# Fitting an antibody to the strands of an ABM domain

How do you grip a surface where positive and negative charges sit side by side? This site on an ABM domain-containing protein from Actinomycetes mixes arginines and acidic residues across its strands, with a few leucines and valines nearby. A binder, here an antibody Fv, has to displace water from that surface without leaving buried charges unpartnered.

Target sequence: MIRIRGELVCADAAESDAVDHHLPEHAERTRAEPGCLAFEVVPTADPLVWRVDELFRDDDAVGAHRERMDGSAWARATAGIERRYAQVVTEAETG

Starting design: VH: QVQLVQSGAEVKKPGASVKVSCKAFGYTFTSYYIHWVRQAPGQGLEWVGWIIPNNGFTNYAQKFQGRVTMTRDTSISTAYMELSRLRSDDTAVYYCAREDLQTWGLDIWGQGTMVTVSS VL: DIQMTQSPSSVSASVGDRVTIACRASESISTFLNWYQQRPGKAPQLLIYAASTLQSGVPSRFSGSGSGTDFTLTINSLQPEDFATYYCQQLSFLNDTFGGGTKLEIK

In silico complex, binder last:
């Protein structure tokens, strides 16, 4: 299993509002992916920082998530937001 | 009061198995990961793995892969860790701990279960 | 796997001293590092998460800093109850490794 923990670090409230607005549909579609075992994006005490906690069956499941996310409303709305990972395992981005 | 209460100390012979229980009180058991961490006498903390109580998915440290099984019974809010083919260097205190989603910290720990493996 | 190295392995200090404990990761882990305190005969307790954020109820004399590979825990004005062993923990994709620990002895 692959557990990806990271942060969405918003530059301003507009970016954070975009996360909040698009998250419900993004989370629903992500949890519907066959290889997604768990998916959470939660606010922190900092209103500009969101914690991302993702669990995938394997590397192929991570790749499938990235392919589905590419070109999505989520990807477009959050494209400029800085993403920090717990470690660099692959070139795949999360979120 | 939020707490984790573990089963009592165990004495085992090499080659046996041990199953430690960890009962949760005062919070929604299925909303938090449960980790198992062990500590040999006079040594540091060693991560064994975690279980997701909601769905039963597990992740084990490579060292324990094939010897450890983590389970849960959500009807009694209890997590279990079973370690098989015990050897003397498995002698340790075994802790269960709850992971908080917002901090990823182990914010509540059980009291520990001493497992002694001796011939 | 990410290797965590704590230093020193032990330190002796007096009440009122400032003590600094170091933790080094073999690969960058951004700010995804926790600190724990374990008093003799007790279970560990979470002190700091996200490298620098104090857990609720932790005295302000504790502070954490660092990002990437180098992290420190600082205790300003050491108190008798701070006699304990301190562990860092990293959060990786595959496992959550602890450092080897730093034993803080008063005096």
């Amino acid at each position: 299993m692959i557990r990806i923990r990271g942060e969405l670090v918003c530059a301003d409230a507009a970016e954070s509002d975009a996360v909040d607005h698009h998250l419900p549909e993004h989370a629903e579609r992500t949890r519907a992916e066959p290889g997604c075992l768990a998916f959470e994006v939660v606010p922190t005490a900092d209103p500009l920082v969101w914690r991302v906690d993702e669990l995938f069956r394997d590397d192929d499941a991570v790749g499938a998530h990235r392919e589905r996310m590419d070109g999505s409303a989520w990807a477009r709305a959050t494209a400029g937001i800085e993403r920090r990972y717990a470690q660099v395992v692959t070139e795949a981005e999360t979120g | 009061q939020v707490q984790l209460v573990q089963s009592g100390a165990e004495v085992k012979k090499p080659g046996a198995s041990v199953k430690v229980s960890c009962k949760a009180f005062g919070y929604t058991f299925t909303s938090y990961y449960i980790h198992w961490v062990r500590q040999a006498p006079g040594q540091g903390l060693e991560w064994v793995g975690w279980i997701i109580p909601n769905n039963g998915f597990t992740n084990y440290a490579q060292k324990f892969q094939g010897r450890v099984t983590m389970t849960r019974d959500t009807s009694i809010s209890t997590a279990y860790m079973e370690l098989s083919r015990l050897r003397s260097d498995d002698t340790a205190v075994y802790y269960c701990a709850r992971e908080d989603l917002q901090t990823w910290g182990l914010d509540i720990w059980g009291q520990g279960t001493m497992v002694t493996v001796s011939s | 796997d990410i290797q965590m190295t704590q230093s020193p392995s032990s330190v002796s200090a007096s009440v009122g001293d400032r003590v600094t404990i170091a933790c080094r990761a073999s690969e960058s882990i951004s700010t995804f590092l926790n600190w724990y305190q374990q008093r003799p005969g007790k279970a560990p307790q979470l002190l700091i998460y996200a490298a620098s954020t104090l857990q609720s109820g932790v005295p302000s004399r504790f502070s954490g800093s660092g990002s990437g590979t180098d992290f420190t825990l600082t205790i300003n004005s050491l108190q008798p109850e701070d006699f304990a062993t301190y562990y860092c923990q990293q959060l990786s994709f595959l496992n959550d490794t602890f450092g080897g620990g730093t034993k803080l002895e008063i005096k």

All structures and binding outcomes here come from computational prediction, not measurement. Numbering runs sequentially along each chain.

At the start, heavy-chain Trp104 in CDR-H3 lies against the target's Arg5, Gly6, Arg51, Val52 and Asp53. In CDR-H2, Trp50 and Phe57 together cover the target's Met1, Arg3, Leu37 and Leu55. Light-chain Phe32 in CDR-L1 sits over the target's Gly6 and Glu7, while CDR-L3 hydrogen-bonds to its Arg3 and Arg5. Each variant is built on and compared with the best design so far, called the template.

1. Combining heavy-chain Y33F and W104F with light-chain L91D is predicted to be unfavorable for binding. In the template, Tyr33 rests on the target's Arg3, Trp104 hydrogen-bonds to its Asp53, and Leu91 grazes its Arg5 and Ala86. Phenylalanine cannot supply that hydrogen bond, but the variant has no reliable pose and the blame cannot be divided.

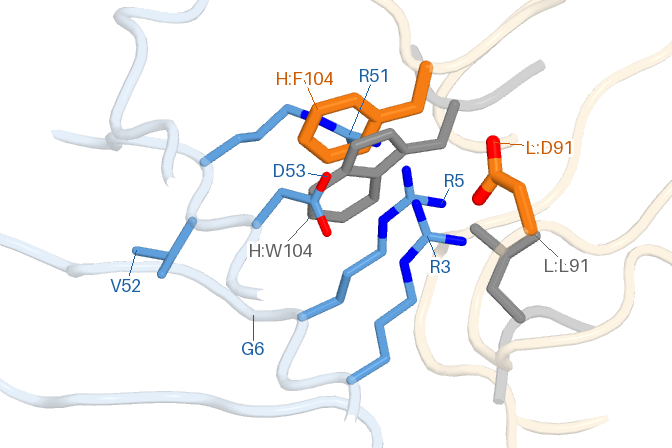
Heavy-chain W104F and light-chain L91D near target Arg5 and Asp53, with old side chains in gray, new ones in orange and target residues in blue. Throughout, dashed lines are the polar contacts of just the one model drawn; the text follows the consensus of the predictions, so the two can differ.

2. As for light-chain F32R, the binder ends up with far worse predicted binding. Phe32 spreads across the target's Gly6, Glu7, Arg84, Tyr85 and Ala86, whereas the arginine variant cannot be placed with confidence. A flat, neutral ring probably suits this patch better than a flexible cation, even with a glutamate nearby.

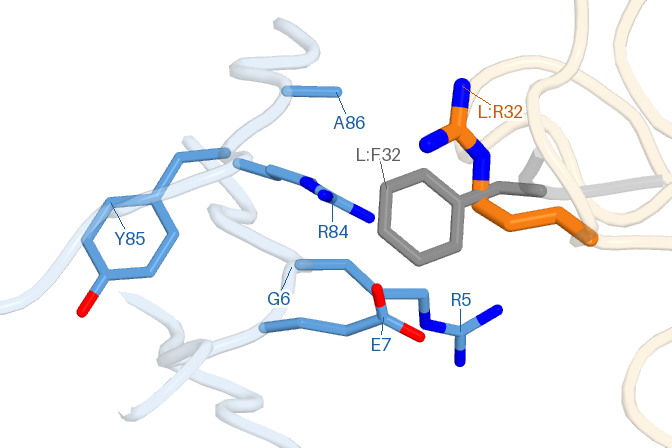
Light-chain F32R beside target Gly6, Glu7, Arg84 and Ala86.

3. The variant with heavy-chain N55D and W104Y plus light-chain L91D is expected to bind far less tightly than the template. Asn55 only brushes the target's Leu37 and Leu91 makes little contact, while Trp104 is extensively engaged. The smaller ring or the added negative charges could be responsible, but there is no dependable pose to inspect.

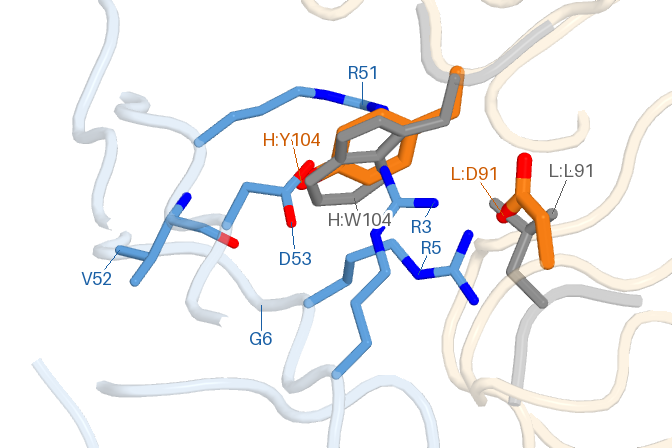
Heavy-chain W104Y and light-chain L91D, laid onto the template's pose near target Arg5, Arg51 and Asp53.

4. Pairing heavy-chain L101H with light-chain S92R is predicted to be neutral for binding, so the template stays. His101 settles against the target's Glu40 and Val42, where leucine made little contact. Arg92 trades a backbone hydrogen bond to the target's Arg5 for contact with its Ala86. The pose shifts and light-chain Phe32 loses the target's Glu7 and Tyr85, so gains and losses may cancel.

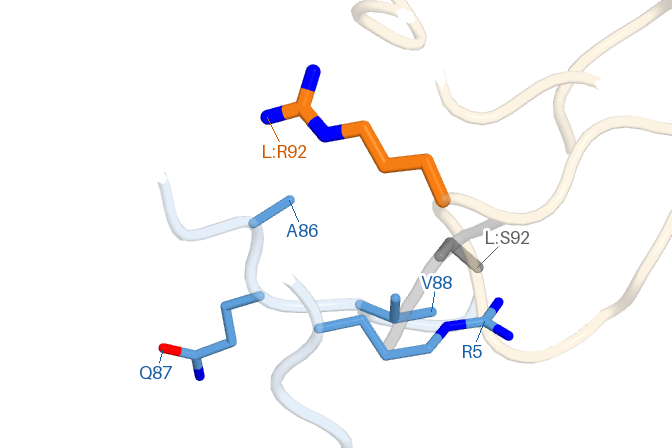
Light-chain S92R near target Arg5, Ala86 and Gln87.

5. With light-chain L91T and S92A, the binder ends up binding better in the prediction, and this becomes the template. The backbone hydrogen bond to the target's Arg5 moves from position 92 to Thr91, and heavy-chain Asn55 gains one to the backbone of target Leu37. Heavy-chain Glu99 loses its salt bridge with the target's Arg3 but also escapes the like charge of its Asp53. The interface may simply seat better, though neither substitution can be credited alone.

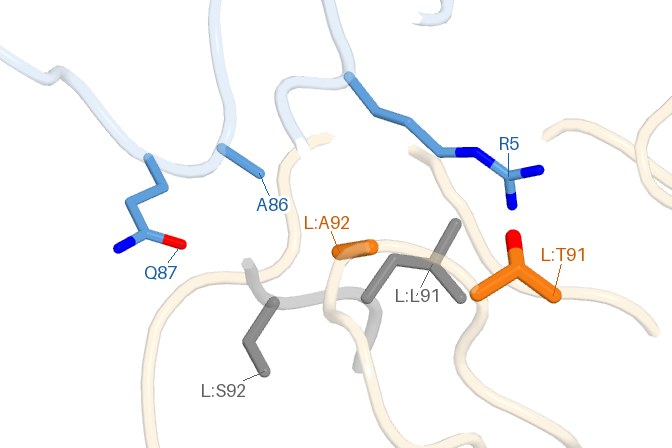
Light-chain L91T and S92A near target Arg5, Ala86 and Gln87.

6. Taken alone, heavy-chain W104P is expected to make binding far weaker than the template's. Trp104 spans the target's Arg5, Arg51, Val52 and Asp53, and the proline variant finds no convincing pose. Proline lacks the broad indole surface and may also bend the loop.

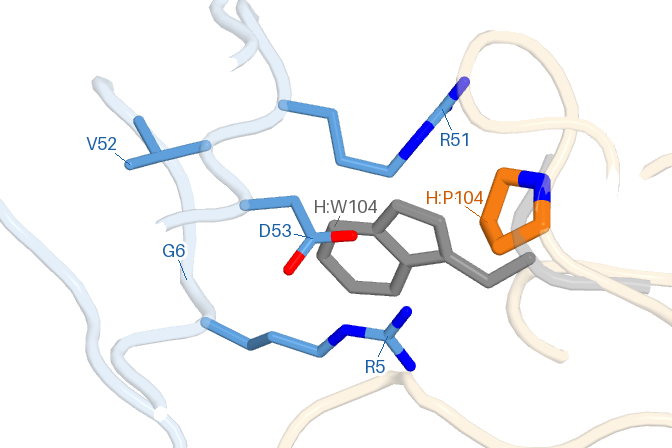
Heavy-chain W104P among target Arg5, Arg51, Val52 and Asp53.

7. The heavy-chain combination of W50S, F57I and W104E is predicted to be strongly unfavorable. It removes Trp50 from the target's Met1 and Leu55, Phe57 from its Leu37, and Trp104 from the strands, and no reliable pose remains. Lost aromatic surface is a likely cause, and Glu104 might also repel the target's Asp53.

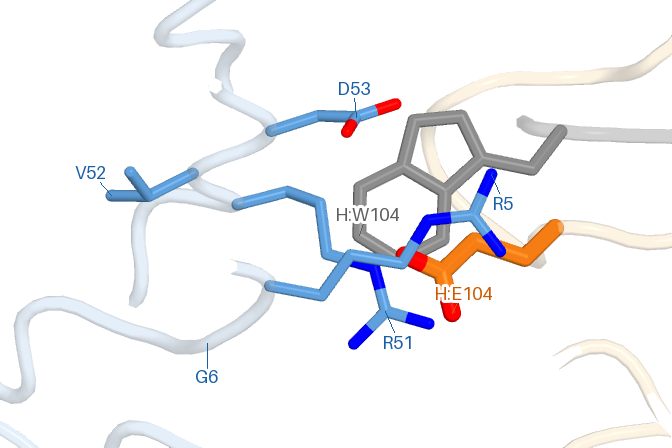
Heavy-chain W104E near target Arg5, Arg51 and Asp53.

8. As for heavy-chain W104Y, modelled binding ends up worse. Tyrosine still lies against the target's Arg5 and Arg51 and adds hydrogen bonds to the backbone of its Gly6 and Val52. However, packing against target Val52 and Asp53 disappears, as does the backbone hydrogen bond from heavy-chain Thr103 to target Arg51. The new bonds apparently do not repay the loss of the larger ring.

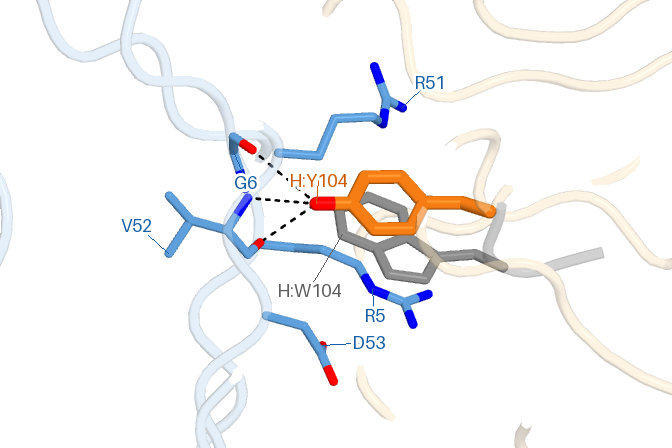
Heavy-chain W104Y with target Arg5, Gly6, Arg51 and Val52.

9. The light-chain F32K and Y49D variant is expected to bind far less tightly than the template. Phe32 covers the target's Arg5, Gly6, Glu7 and Ala86, while framework Tyr49 only skims its Arg51. The new pose is uncertain, but the result echoes F32R, suggesting that swapping this ring for a cation is costly.

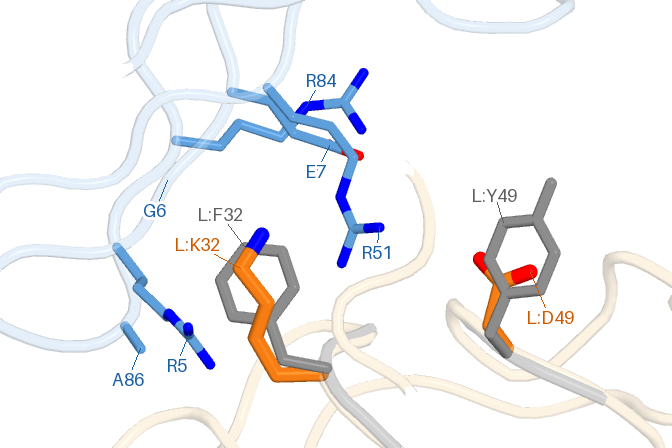
Light-chain F32K and Y49D, laid onto the template's pose near target Glu7, Arg51 and Ala86.

10. Heavy-chain T103S is predicted to be favorable for binding and joins the template. Serine keeps the same backbone hydrogen bond to the target's Arg51. The contacts do not explain the gain: neighboring residues lose some packing, and heavy-chain Glu99 again approaches the target's Asp53. Dropping threonine's methyl branch may relax the loop.

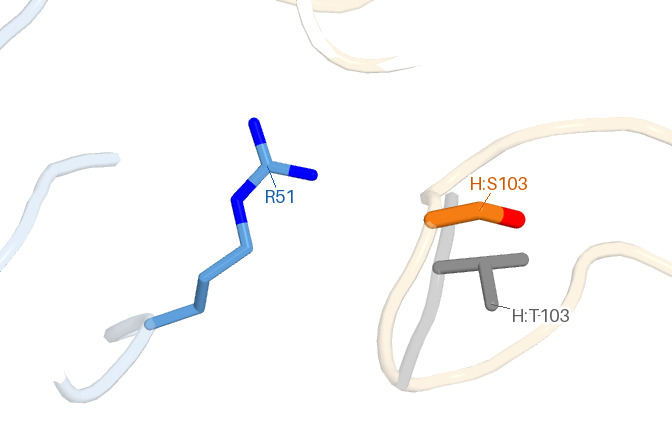
Heavy-chain T103S beside target Arg51.

11. With heavy-chain F57G and light-chain A92S, predicted binding ends up far worse. Phe57 leans on the target's Leu37, whereas glycine holds no lasting contact. Ala92 by now makes a backbone hydrogen bond to the target's Gln87, which Ser92 merely grazes. Losing the ring seems the larger change, but neither substitution is tested separately.

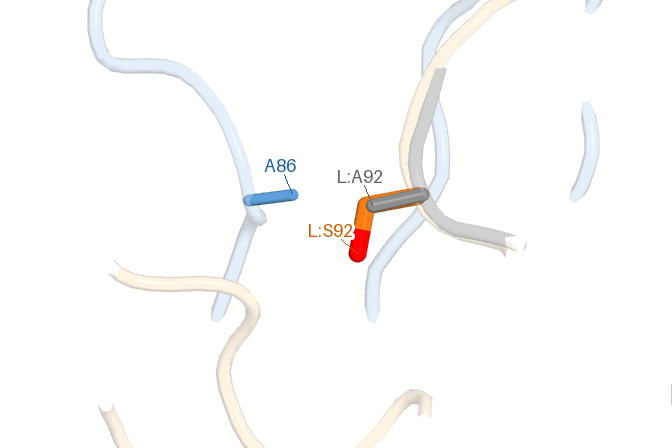
Light-chain A92S beside target Ala86.

12. Taken together, heavy-chain F57G, Q102Y and W104Y are expected to give far weaker binding than the template. Gln102 hydrogen-bonds to the target's Pro43 backbone and, through its own backbone, to target Arg51. The variant has no trustworthy pose. Since W104Y already carries a penalty alone, losing the glutamine side chain and the Phe57 ring may compound it.

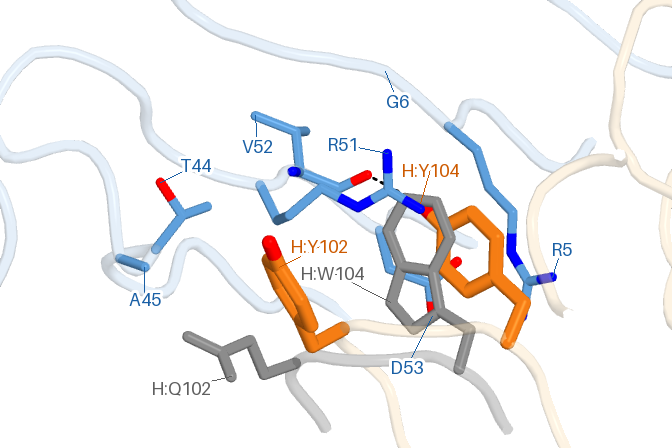
Heavy-chain Q102Y and W104Y near target Thr44, Arg51 and Asp53.

13. Heavy-chain N55R with light-chain A92F is predicted to be strongly unfavorable. Arg55 hydrogen-bonds to the backbone of the target's Cys36 instead of Leu37, and brings its positive charge close to the target's Arg57. Phe92 rests on target Ala86 but gives up the bond to Gln87. Heavy-chain Ser103 also loses its bond to target Arg51, so repulsion, added bulk or both may unsettle the fit.

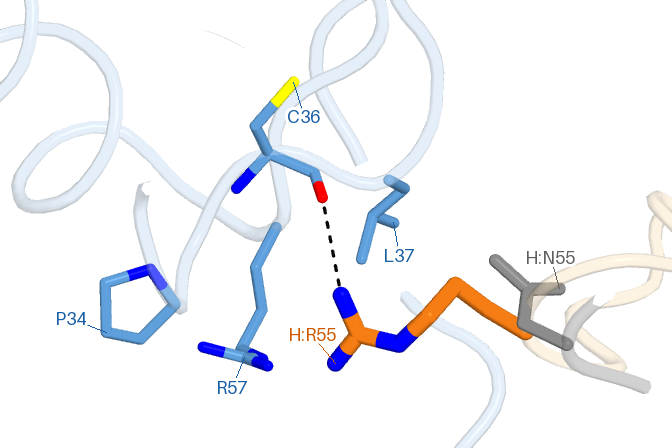
Heavy-chain N55R near target Cys36, Leu37 and Arg57.

14. As for heavy-chain L101K with light-chain F93G and D96G, computed binding ends up better, making this the template. Leu101 hardly reaches the target's Glu40, but lysine lies against it and forms a salt bridge. Gly93 keeps the backbone hydrogen bond to target Arg3 while losing contact with Gln87, and Gly96 gives up a salt bridge to the same arginine. The new charge pair is a plausible source of the gain, although the glycines could contribute.

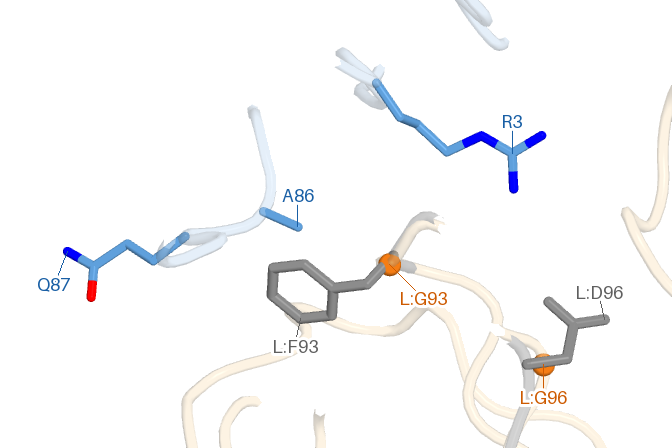
Light-chain F93G and D96G near target Arg3, Ala86 and Gln87.

15. Taken alone, the light-chain G93Y variant is predicted to bind about as tightly as the template, which keeps its glycine. Both residues make the backbone hydrogen bond to the target's Arg3, and the ring adds no contact. This position seems to work through its main chain.

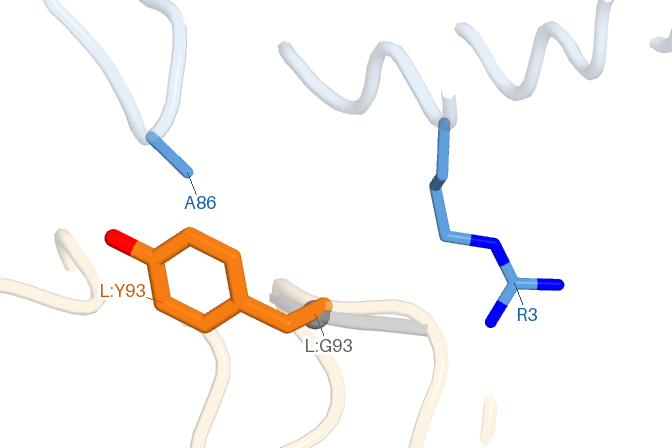
Light-chain G93Y near target Arg3 and Ala86.

16. Heavy-chain W104P, made on the current template, is predicted to be strongly unfavorable for binding. Proline retains contact with the target's Arg51 but loses Arg5, Val52 and Asp53. The salt bridge from heavy-chain Lys101 to target Glu40 and the bond from heavy-chain Gln102 to target Pro43 also vanish, suggesting a disturbance across CDR-H3.

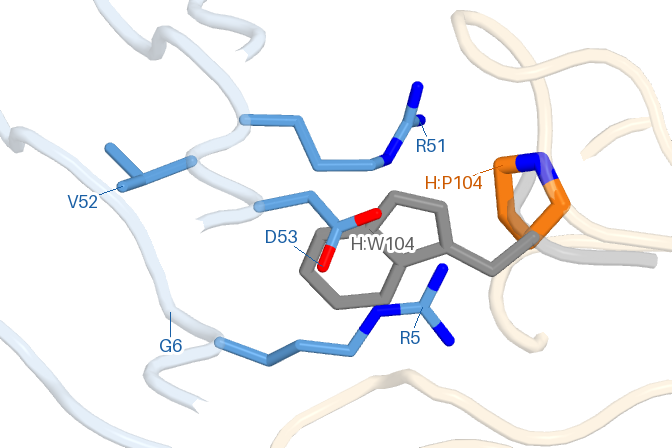
Heavy-chain W104P with target Arg5, Arg51, Val52 and Asp53.

The best design overall is variant 14, which has a confidently modelled interface and is predicted to bind far better than the start. It carries heavy-chain L101K and T103S, and light-chain L91T, S92A, F93G and D96G.

Final design: VH: QVQLVQSGAEVKKPGASVKVSCKAFGYTFTSYYIHWVRQAPGQGLEWVGWIIPNNGFTNYAQKFQGRVTMTRDTSISTAYMELSRLRSDDTAVYYCAREDKQSWGLDIWGQGTMVTVSS VL: DIQMTQSPSSVSASVGDRVTIACRASESISTFLNWYQQRPGKAPQLLIYAASTLQSGVPSRFSGSGSGTDFTLTINSLQPEDFATYYCQQTAGLNGTFGGGTKLEIK

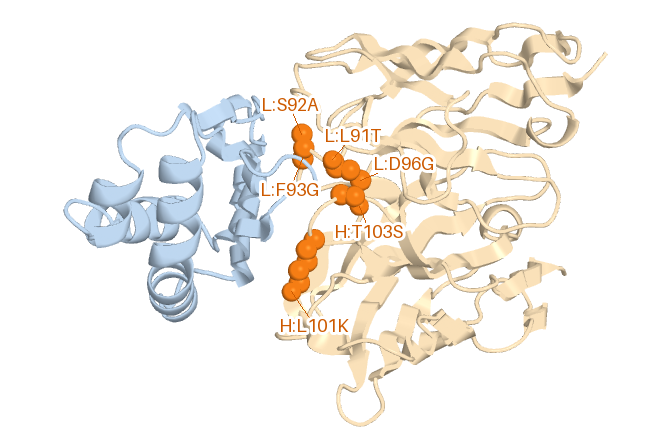
The final complex, with the target in pale blue, the binder in pale orange and side chains that differ from the start as orange spheres.

So what does this target want? Despite its many charges, the predictions favor broad aromatic side chains at the center: heavy-chain Trp104 across the target's Arg5 and Arg51 to Asp53, and light-chain Phe32 over its Gly6 and Glu7. They also favor keeping heavy-chain Trp50, Asn55 and Phe57 around the target's Met1, Leu37 and Leu55, though that evidence comes from combined substitutions.

Around those anchors, the predictions favor small residues that hydrogen-bond through the backbone, namely heavy-chain Ser103 and light-chain Thr91, the latter alongside Ala92. Light-chain position 93 accepts glycine or tyrosine. Added charge looks most promising where it has a clear partner, as heavy-chain Lys101 has in the target's Glu40. The predictions argue against shrinking heavy-chain Trp104 or putting a cation at light-chain position 32 and, less directly, against aspartate at light-chain position 91, arginine at heavy-chain position 55 and glycine at heavy-chain position 57.